The target is a bacterial radical SAM domain-containing protein, or possibly one domain of it. The site is largely helical, with a run of acidic side chains, a few hydrophobic ones and some adjoining loop residues. The binder is a nanobody. Every structure and binding outcome here is computed, and none is measured.

Target sequence: MTYPNNILYKVTKPARYTGGEWNSIIKDWDRTAIKIALCYPDLYEIGMSNMALPILYDLLNSQPDVLAERVYAPWTDMEAAMRTAGIPLLSLESKHRLKDFDIIGFSLDYELTYTNVLNILDLAQIPVLSSERNDSHPLVIAGGSCCLNPEPMSDFIDFFVIGDGEEVLLELLDSFRDCKGKKAPKKELLRQVATIPGIYVPSLYRVEYQLMV

Starting nanobody: EVQLVESGGGLVKPGGSLRLSCAASGFTFNNYLMAWFRQAPGKEREFVSAIRRRGFTRYADSVKGRFTISRDNAKNSLYLQMNSLRAEDTAVYYCAAGDRYAPYSPTPDTYKYWGQGTLVTVSS

In silico complex, binder last:
């Protein structure tokens, strides 16, 4: 899939949306078992200046069974054009719909970007509320410094990675591999990842807190 | 020089238990994904269990619930507690180490360092 040229001609800075950078990692979509959309919820040029995002991108793609592709928030002109044409937000490298990924991972560095998270989910045609997502939808997760206070976003994010995420990410991927091999439901994956130090699953804590109080 | 030295193998009756140890030296043990593999006569080396730095574990389906992997990072040692042993568990058991970024993989190719193995025989 790709963005039509007539849309790209209408917008400022269409290079935000085309991809093809020299350092892009292109993997075979059909030969990779785990597909991750790595979302920075701001404009392309702001996300490209982030120092942590390339580290996660390289780590994820270093996994032989993982394909990780980048996603940025569109500017308001591109957003309007996409909504008018009925075209969902696509990944930067291969132009796949975000709903075709297994995991949507948001990097939350500043609270000012929280509305962009909701807008990205809406543009991707993914239910914004975690409670409305099911086994046919991607897992929607978040990491970054704002996840030290996860509650403002807890209705929208399936689970949070709190603190330094490299070891947590490796353990999360191992849980995902296990669950995928068994064709386990997402509910079972959530229970497994909740045991990993540094992962917070709001839906499990809300239920358990109510029962314990 | 990196060394992995397995011990604790032997002969045991079906339903019995055995504890394997692996002593590691020559690398920063804490930074490695540690694993047990096994190889029965005439078969390919197969994954048994793995454990990450922080204690996160994975098991092959054939051993889940019967085997327990553990590590002592202070002693640079890896362990495998094997309970409810069956004849099909008869194999040479190998200690293996992959770097911390190695995937949890059932394939041997992801592991850099290997021990010489310890024989476990389960027979009546």
């Amino acid at each position: 899939m790709t963005y039509p040229n007539n849309i790209l001609y209408k917008v400022t800075k269409p290079a935000r949306y085309t991809g093809g950078e020299w350092n892009s990692i292109i993997k075979d979509w059909d030969r990779t078992a785990i597909k991750i959309a790595l979302c920075y919820p701001d404009l392309y040029e702001i996300g490209m200046s982030n120092m942590a995002l390339p580290i996660l991108y390289d780590l994820l793609n270093s996994q032989p069974d993982v394909l990780a592709e980048r996603v940025y928030a569109p500017w308001t002109d591109m957003e309007a054009a996409m909504r008018t044409a009925g075209i969902p937000l696509l990944s930067l490298e291969s132009k796949h719909r975000l709903k075709d990924f297994d995991i949507i991972g948001f990097s939350l560095d500043y609270e000012l970007t929280y509305t962009n998270v909701l807008n990205i989910l809406d543009l991707a045609q993914i239910p914004v509320l975690s409670s409305e997502r099911n086994d046919s939808h991607p897992l929607v997760i978040a990491g970054g410094s704002c996840c030290l206070n996860p509650e403002p976003m807890s209705d929208f994010i399936d689970f949070f990675v709190i603190g330094d995420g490299e070891e947590v990410l490796l353990e999360l991927l191992d849980s995902f591999r296990d669950c995928k091999g068994k064709k386990a439901p997402k509910k079972e994956l959530l229970r497994q990842v909740a045991t990993i130090p540094g992962i917070y699953v709001p839906s499990l804590y809300r239920v358990e807190y109510q029962l314990m109080v | 020089e990196v060394q992995l030295v397995e011990s604790g193998g032997g002969l045991v009756k079906p339903g019995g238990s055995l504890r394997l140890s692996c002593a590691a030296s020559g690398f920063t043990f804490n930074n490695y994904l540690m694993a047990w593999f096994r190889q029965a006569p005439g078969k390919e080396r197969e994954f048994v269990s793995a454990i990450r730095r922080r204690g996160f574990t994975r098991y092959a389906d054939s051993v889940k619930g019967r085997f327990t992997i553990s590590r002592d990072n202070a002693k640079n040692s890896l362990y495998l507690q094997m309970n409810s042993l069956r004849a099909e568990d008869t194999a040479v058991y190998y200690c293996a180490a992959g770097d911390r970024y190695a995937p949890y993989s059932p394939t041997p190719d992801t592991y850099k360092y290997w021990g010489q193995g310890t024989l476990v025989t389960v027979s009546s």

Numbering is sequential along each chain and follows no antibody scheme. In the starting model, the nanobody's CDR2 lies against target E167, L170, E171 and D174, while CDR3 reaches toward target L59, Q63 and P64. Every change is made in the nanobody, on the best design so far, which I call the parent sequence.

The first change is R to V at position 100 in CDR3, where the arginine only grazes target E167 and L170. According to the prediction, this variant binds worse than the parent sequence, which is kept. It cannot be placed on the target with confidence. A positive charge may be useful near E167 even without close contact.

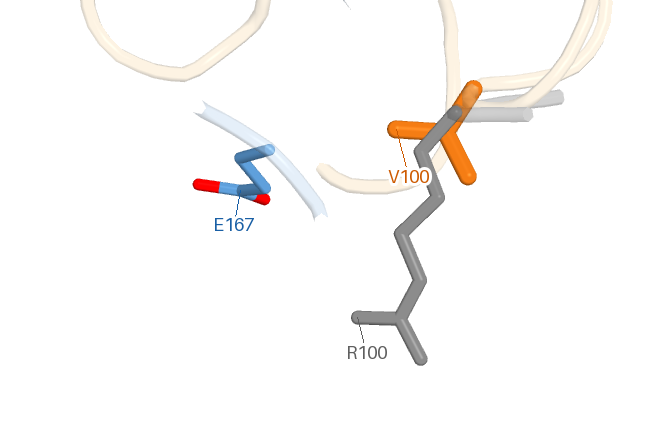
R to V at position 100 beside target E167, with the old side chain gray, the new one orange and the target blue. Here and below, any dashes link polar atoms that lie close in one sampled model; the description keeps to bonds found in a majority of the models.

Next come R to V at position 54 and F to H at position 56, both in CDR2. R54 rests on target E167, forms a salt bridge with E171 and hydrogen bonds to the P197 backbone, while F56 covers target E171, D174 and I196. Against the parent sequence, the variant loses heavily on predicted affinity. No reliable pose emerges. Valine cannot make the arginine's polar contacts, though either change could be responsible.

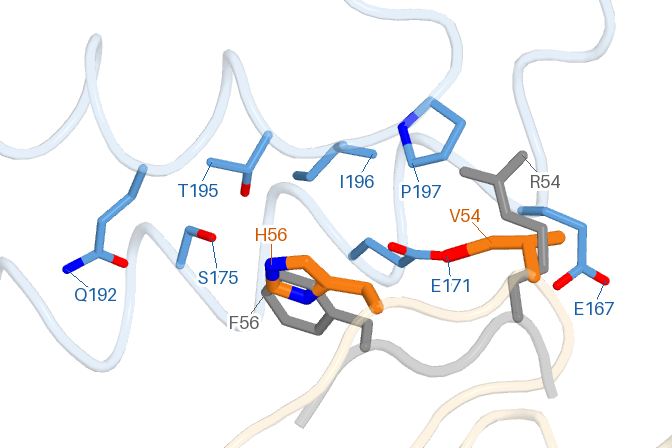
R to V at position 54 and F to H at position 56, near target E167, E171, I196 and P197.

With P to A at position 103, which replaces a CDR3 proline lying against target P64, affinity will probably stay about where it is. The alanine brushes target Q63, P64, D65 and R177, and the tie suggests that the proline ring contributes little. The parent sequence keeps P103.

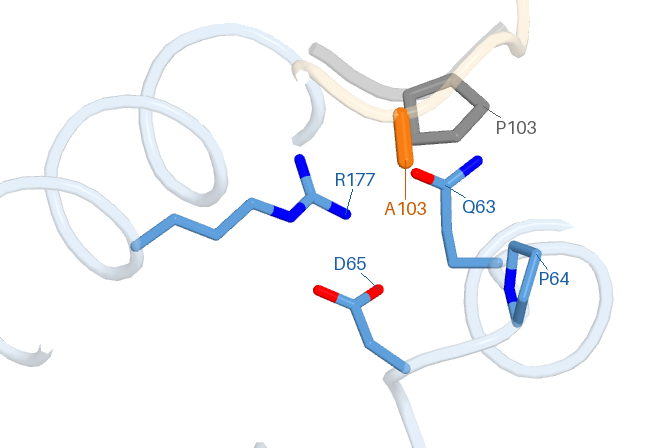
P to A at position 103, with target Q63, P64, D65 and R177.

P to Y at position 103 puts an aromatic ring in that same spot by target P64. This is likely a poorer binder than the parent sequence. The tyrosine meets target P64, D65 and R177, but the neighbouring binder residue Y104 loses its backbone hydrogen bond to target D174. Accommodating the ring may shift the loop.

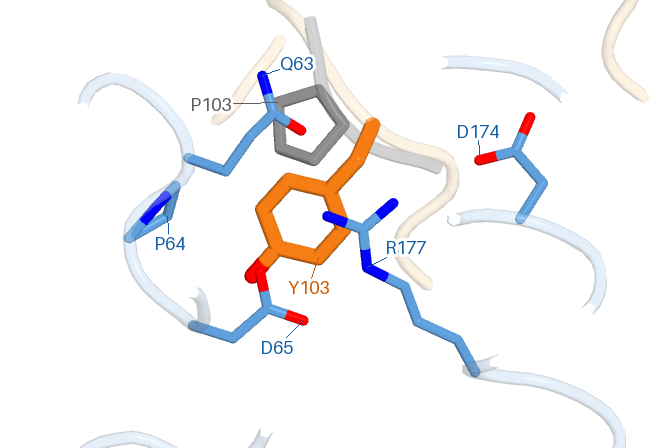
P to Y at position 103, with target P64, D65, D174 and R177.

Y to R at position 101 replaces a CDR3 tyrosine that lies on target L59 and L170, hydrogen bonds to E166 and makes a backbone hydrogen bond to Q63. Modelled recognition of the target is better, and this becomes the parent sequence. R101 gives up L170, keeps the L59 and Q63 contacts, and forms a salt bridge with E166. Its aliphatic stem seems to supply enough packing while its charged tip suits the carboxylate.

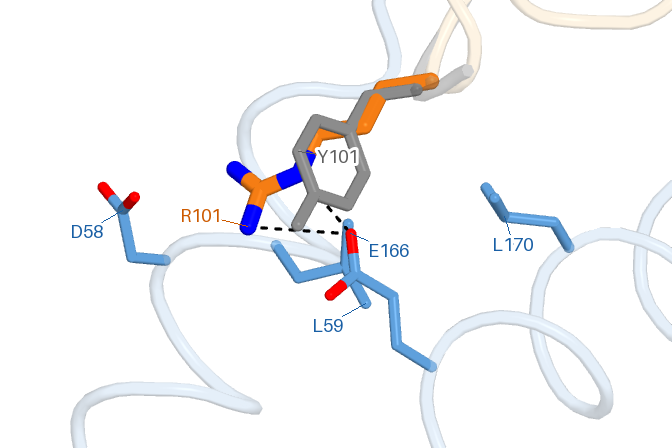
Y to R at position 101, with target D58, L59, E166 and L170.

The next variant combines R to K at position 54 with R to T at position 100. In this parent sequence, R54 holds target E167, E171 and P197, and R100 has a salt bridge to E167. If both changes go ahead, the parent sequence is expected to remain by far the better binder. The model finds no convincing pose. Lysine keeps the charge but lacks arginine's hydrogen-bonding geometry, and threonine has neither, so both may contribute.

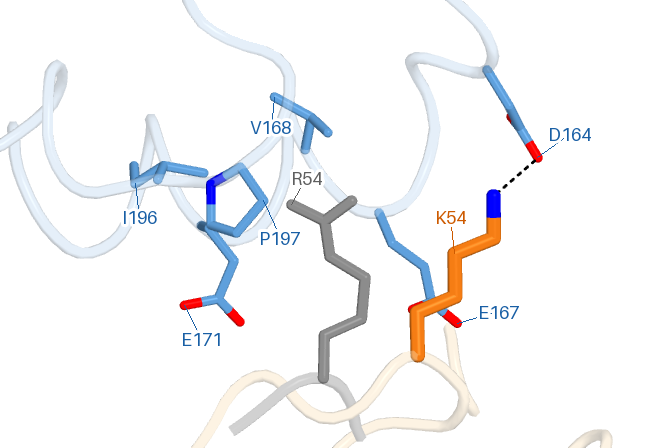
R to K at position 54, with target E167, E171 and P197.

F to M at position 56 swaps the ring over target E171, D174 and I196 for a flexible chain. The prediction has this variant binding much like the parent sequence, so F56 stays. Methionine retains only the E171 contact, while binder R101 gains a salt bridge to target D58. The ring itself appears dispensable.

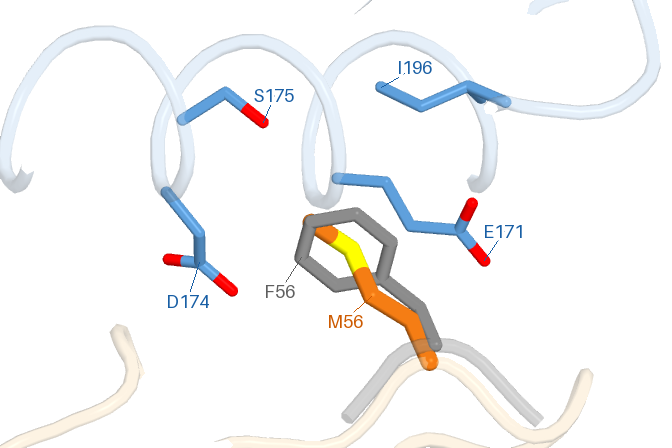
F to M at position 56, with target E171, D174, S175 and I196.

Now take R to A at position 58 with R to H at position 100. R58, in CDR2, leans on target D174 and hydrogen bonds to its backbone, and R100 pairs with target E167. On computed affinity, the variant loses to the parent sequence by a wide margin. Its placement is uncertain. Removing two positive charges from an acidic interface is a plausible cause, though their shares cannot be separated.

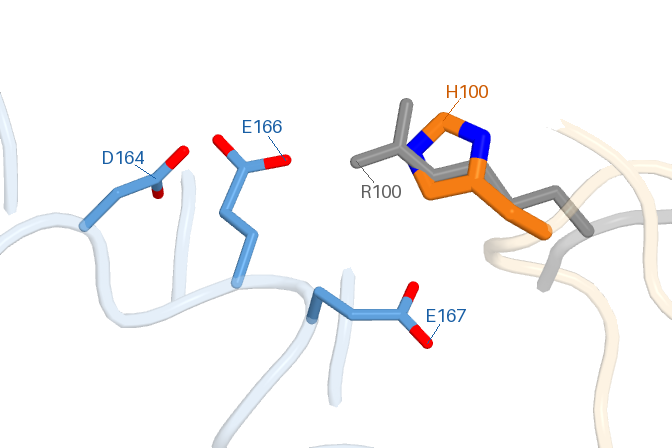
R to H at position 100, with target D164, E166 and E167.

R to T at position 54 is a single change to the residue that engages target E167, E171 and P197. Affinity will probably fall sharply. The model no longer settles on a pose, and here the loss belongs to position 54 alone. Threonine is neutral and presumably too short to span E171 and the P197 backbone.

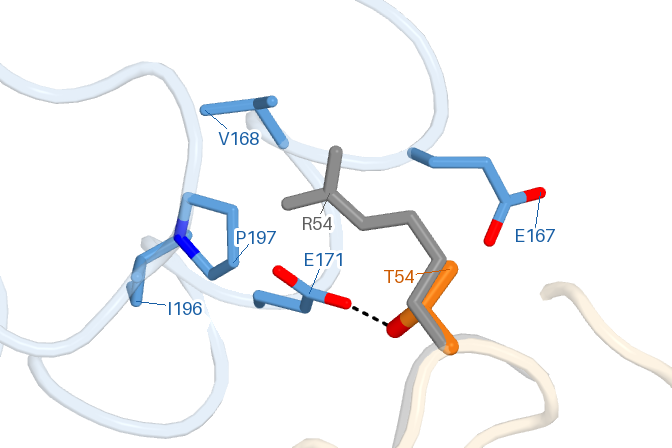
R to T at position 54, with target E167, E171 and P197.

P to Y at position 103 returns, now alongside binder R101, with the proline still against target P64. The result is likely a far poorer binder than the parent sequence. There is no dependable pose to explain the size of the drop, but it fits the idea that this position has little room for bulk.

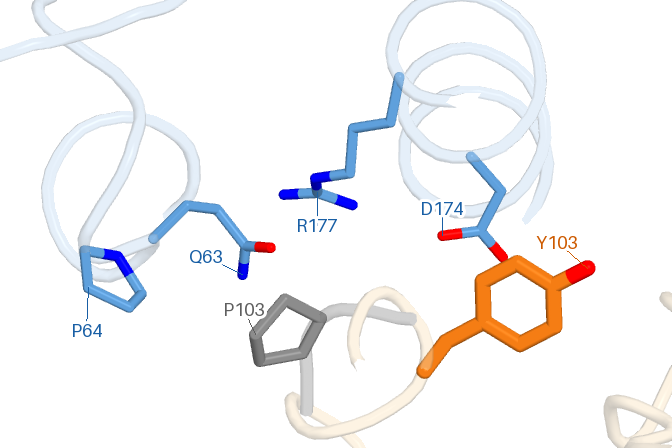
P to Y at position 103, overlaid on the parent sequence's pose, with target Q63, P64, D174 and R177.

R to G at position 101 comes with P to A at position 103. R101 touches target L59, Q63 and E166, and P103 touches target P64. Predicted recognition is poorer. Glycine keeps only the backbone bond to Q63, alanine makes glancing contacts, and binder R58 loses its bond to the target D174 backbone. Since A103 alone is tolerated in the starting design, the missing arginine side chain is the likelier cause.

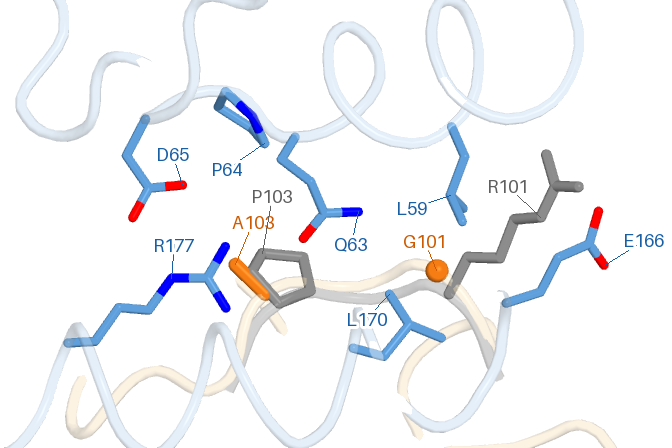
R to G at position 101 and P to A at position 103, with target L59, Q63, P64 and E166.

Also in CDR3, Y to F at position 104 is paired with T to D at position 107. Y104 sits against target D174 and makes a backbone hydrogen bond to it, whereas T107 has no lasting target contact. With these changes, the parent sequence is expected to be outperformed, and both are carried forward. F104 keeps the tyrosine's contacts, D107 has no stable partner on the target, and binder R101 gains a salt bridge to target D58. Contacts at the changed positions do not explain the gain.

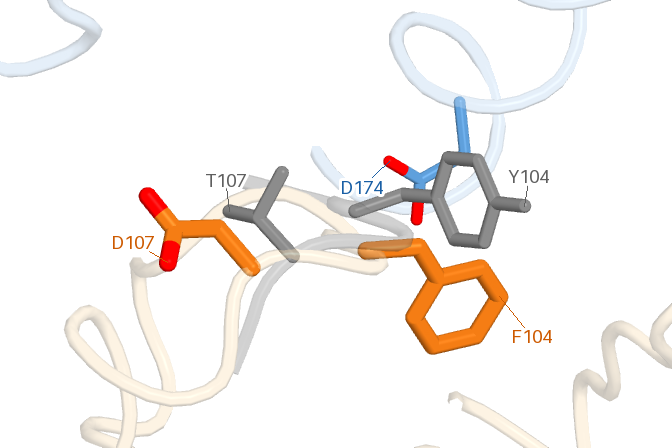
Y to F at position 104 and T to D at position 107, with target D174.

Then come R to K at position 53, in CDR2, and P to Y at position 103. R53 lies along target E167, and P103 now rests on target R177. According to the prediction, the variant binds worse than the parent sequence. Lysine hardly reaches E167, tyrosine contacts target P64 and R177, and binder R58 loses a salt bridge it has formed with target D178. Given its earlier behaviour, the tyrosine could account for this, leaving the lysine's cost unclear.

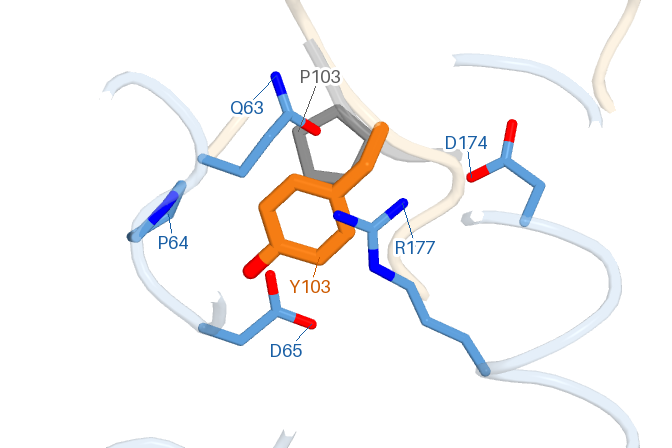
P to Y at position 103, with target P64, D65 and R177.

R to S at position 52 is combined with R to N at position 100. R52, in CDR2, touches target L170 and pairs with D174, although it sits near the like charge of target R177. R100 now bridges target E166 and E167. Against the parent sequence, the variant loses badly on predicted affinity. It has no well-defined pose, plausibly because neither neutral replacement can make those salt bridges.

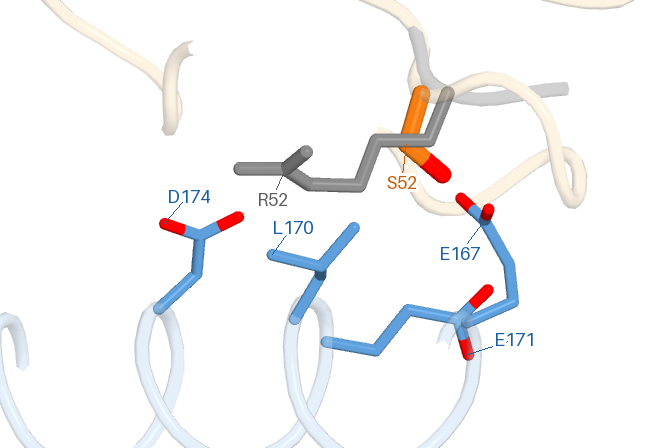
R to S at position 52, overlaid on the parent sequence's pose, with target L170, E171 and D174.

Consider F to R at position 56 with G to A at position 98. F56 still covers target E171, D174 and I196, and G98 in CDR3 makes no consistent target contact. Affinity will probably increase, and both changes enter the parent sequence. R56 lies along E171 and D174, adding a salt bridge to D174 and a hydrogen bond to target S175. Elsewhere, binder R52 leaves target L170, binder F104 loses its backbone bond to D174, and framework K64 is no longer near the like charge of target K182. The new salt bridge is an attractive explanation, but A98, though off the interface, might help shape its loop.

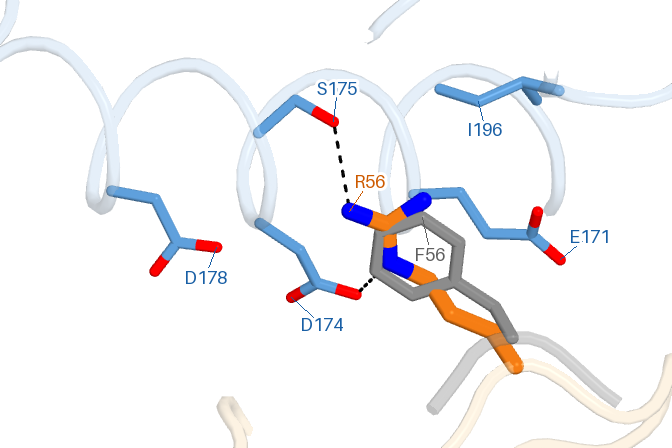
F to R at position 56, with target E171, D174, S175 and I196.

R to E at position 53 reverses the charge of the side chain lying on target E167. This is likely a much poorer binder than the parent sequence. The new carboxylate sits close to that of E167, so repulsion is the natural reading.

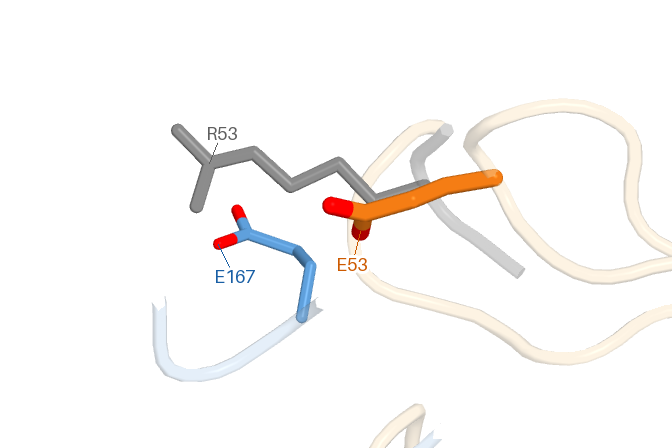
R to E at position 53, with target E167.

R to I at position 58 and F to N at position 104 replace, respectively, a salt-bridge partner of target D178 and a ring against target D174. Modelled recognition is far poorer. Isoleucine makes no lasting contact, while asparagine still touches D174 and has a backbone bond to it. Binder R56 shifts from D174 to target T195 and I196, and binder R54 stops packing against target P197. The two lost salt bridges may explain the drop, though neither change is tested alone.

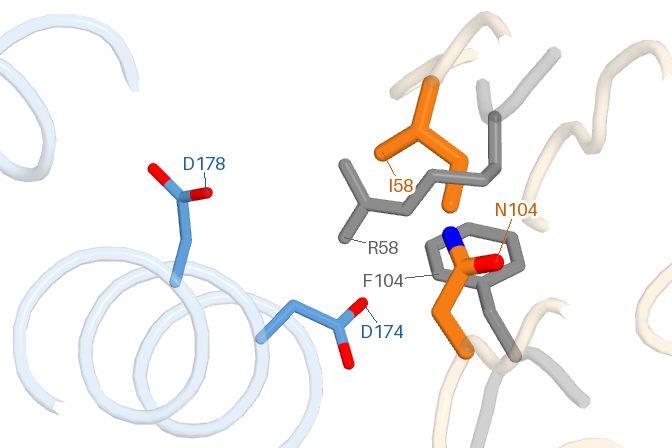
R to I at position 58 and F to N at position 104, with target D174 and D178.

R to T at position 54 is joined by R to T at position 56. Between them, these arginines engage target E167, E171, D174, S175 and P197. If both changes go ahead, the parent sequence is expected to be much the better binder. No trustworthy pose remains. T54 alone is already damaging in an earlier parent sequence, so this says little about T56.

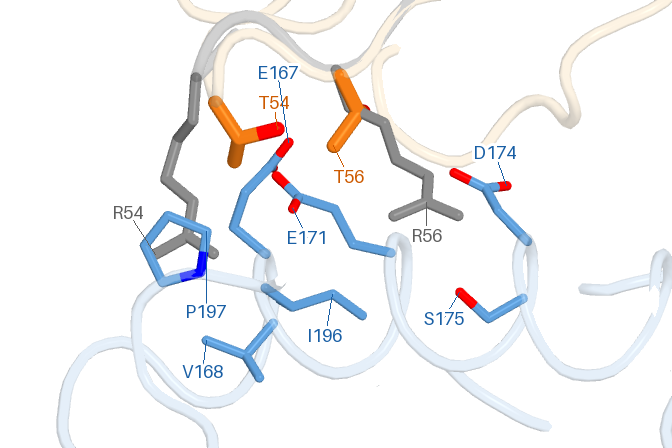
R to T at positions 54 and 56, overlaid on the parent sequence's pose, with target E167, E171, D174, S175 and P197.

The best design overall carries F to R at position 56, G to A at 98, Y to R at 101, Y to F at 104 and T to D at 107. It is predicted to bind far better than the starting nanobody, and its interface is modelled with confidence.

Final nanobody: EVQLVESGGGLVKPGGSLRLSCAASGFTFNNYLMAWFRQAPGKEREFVSAIRRRGRTRYADSVKGRFTISRDNAKNSLYLQMNSLRAEDTAVYYCAAADRRAPFSPDPDTYKYWGQGTLVTVSS

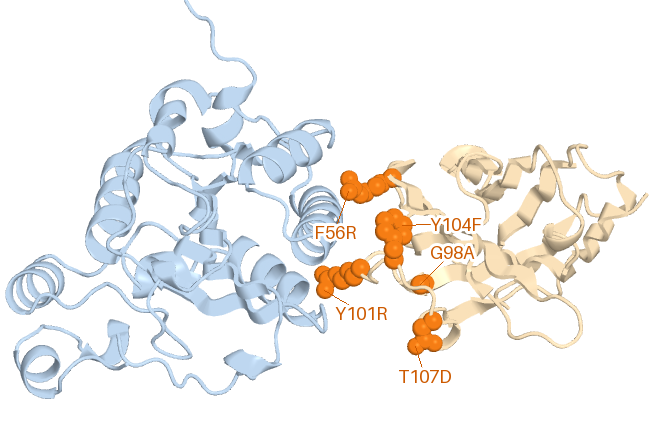
The whole final complex, with the target pale blue, the binder pale orange and the side chains that differ from the start as orange spheres.

The predictions favor a binder that meets this acidic surface with long, positively charged side chains. In CDR2, that means R52 and R56 on target D174, R53 along target E167, R58 on target D178, and R54 linking target E171 to the P197 backbone. In CDR3, R100 pairs with target E166 and E167, while R101 lies across target L59 and pairs with D58. Single changes support the arginines at 53, 54, 100 and 101, whereas the case for 52, 56 and 58 rests on contacts and combined changes.

Around those charges, the predictions favor a compact proline or alanine at 103 and accommodate an aromatic ring at 104 against target D174. Binder A98 and D107 accompany predicted gains without being tested alone. What to avoid is an acidic residue facing target E167, a bulky ring at 103, and short neutral side chains in place of the interface arginines. Even lysine should not be assumed to stand in for them.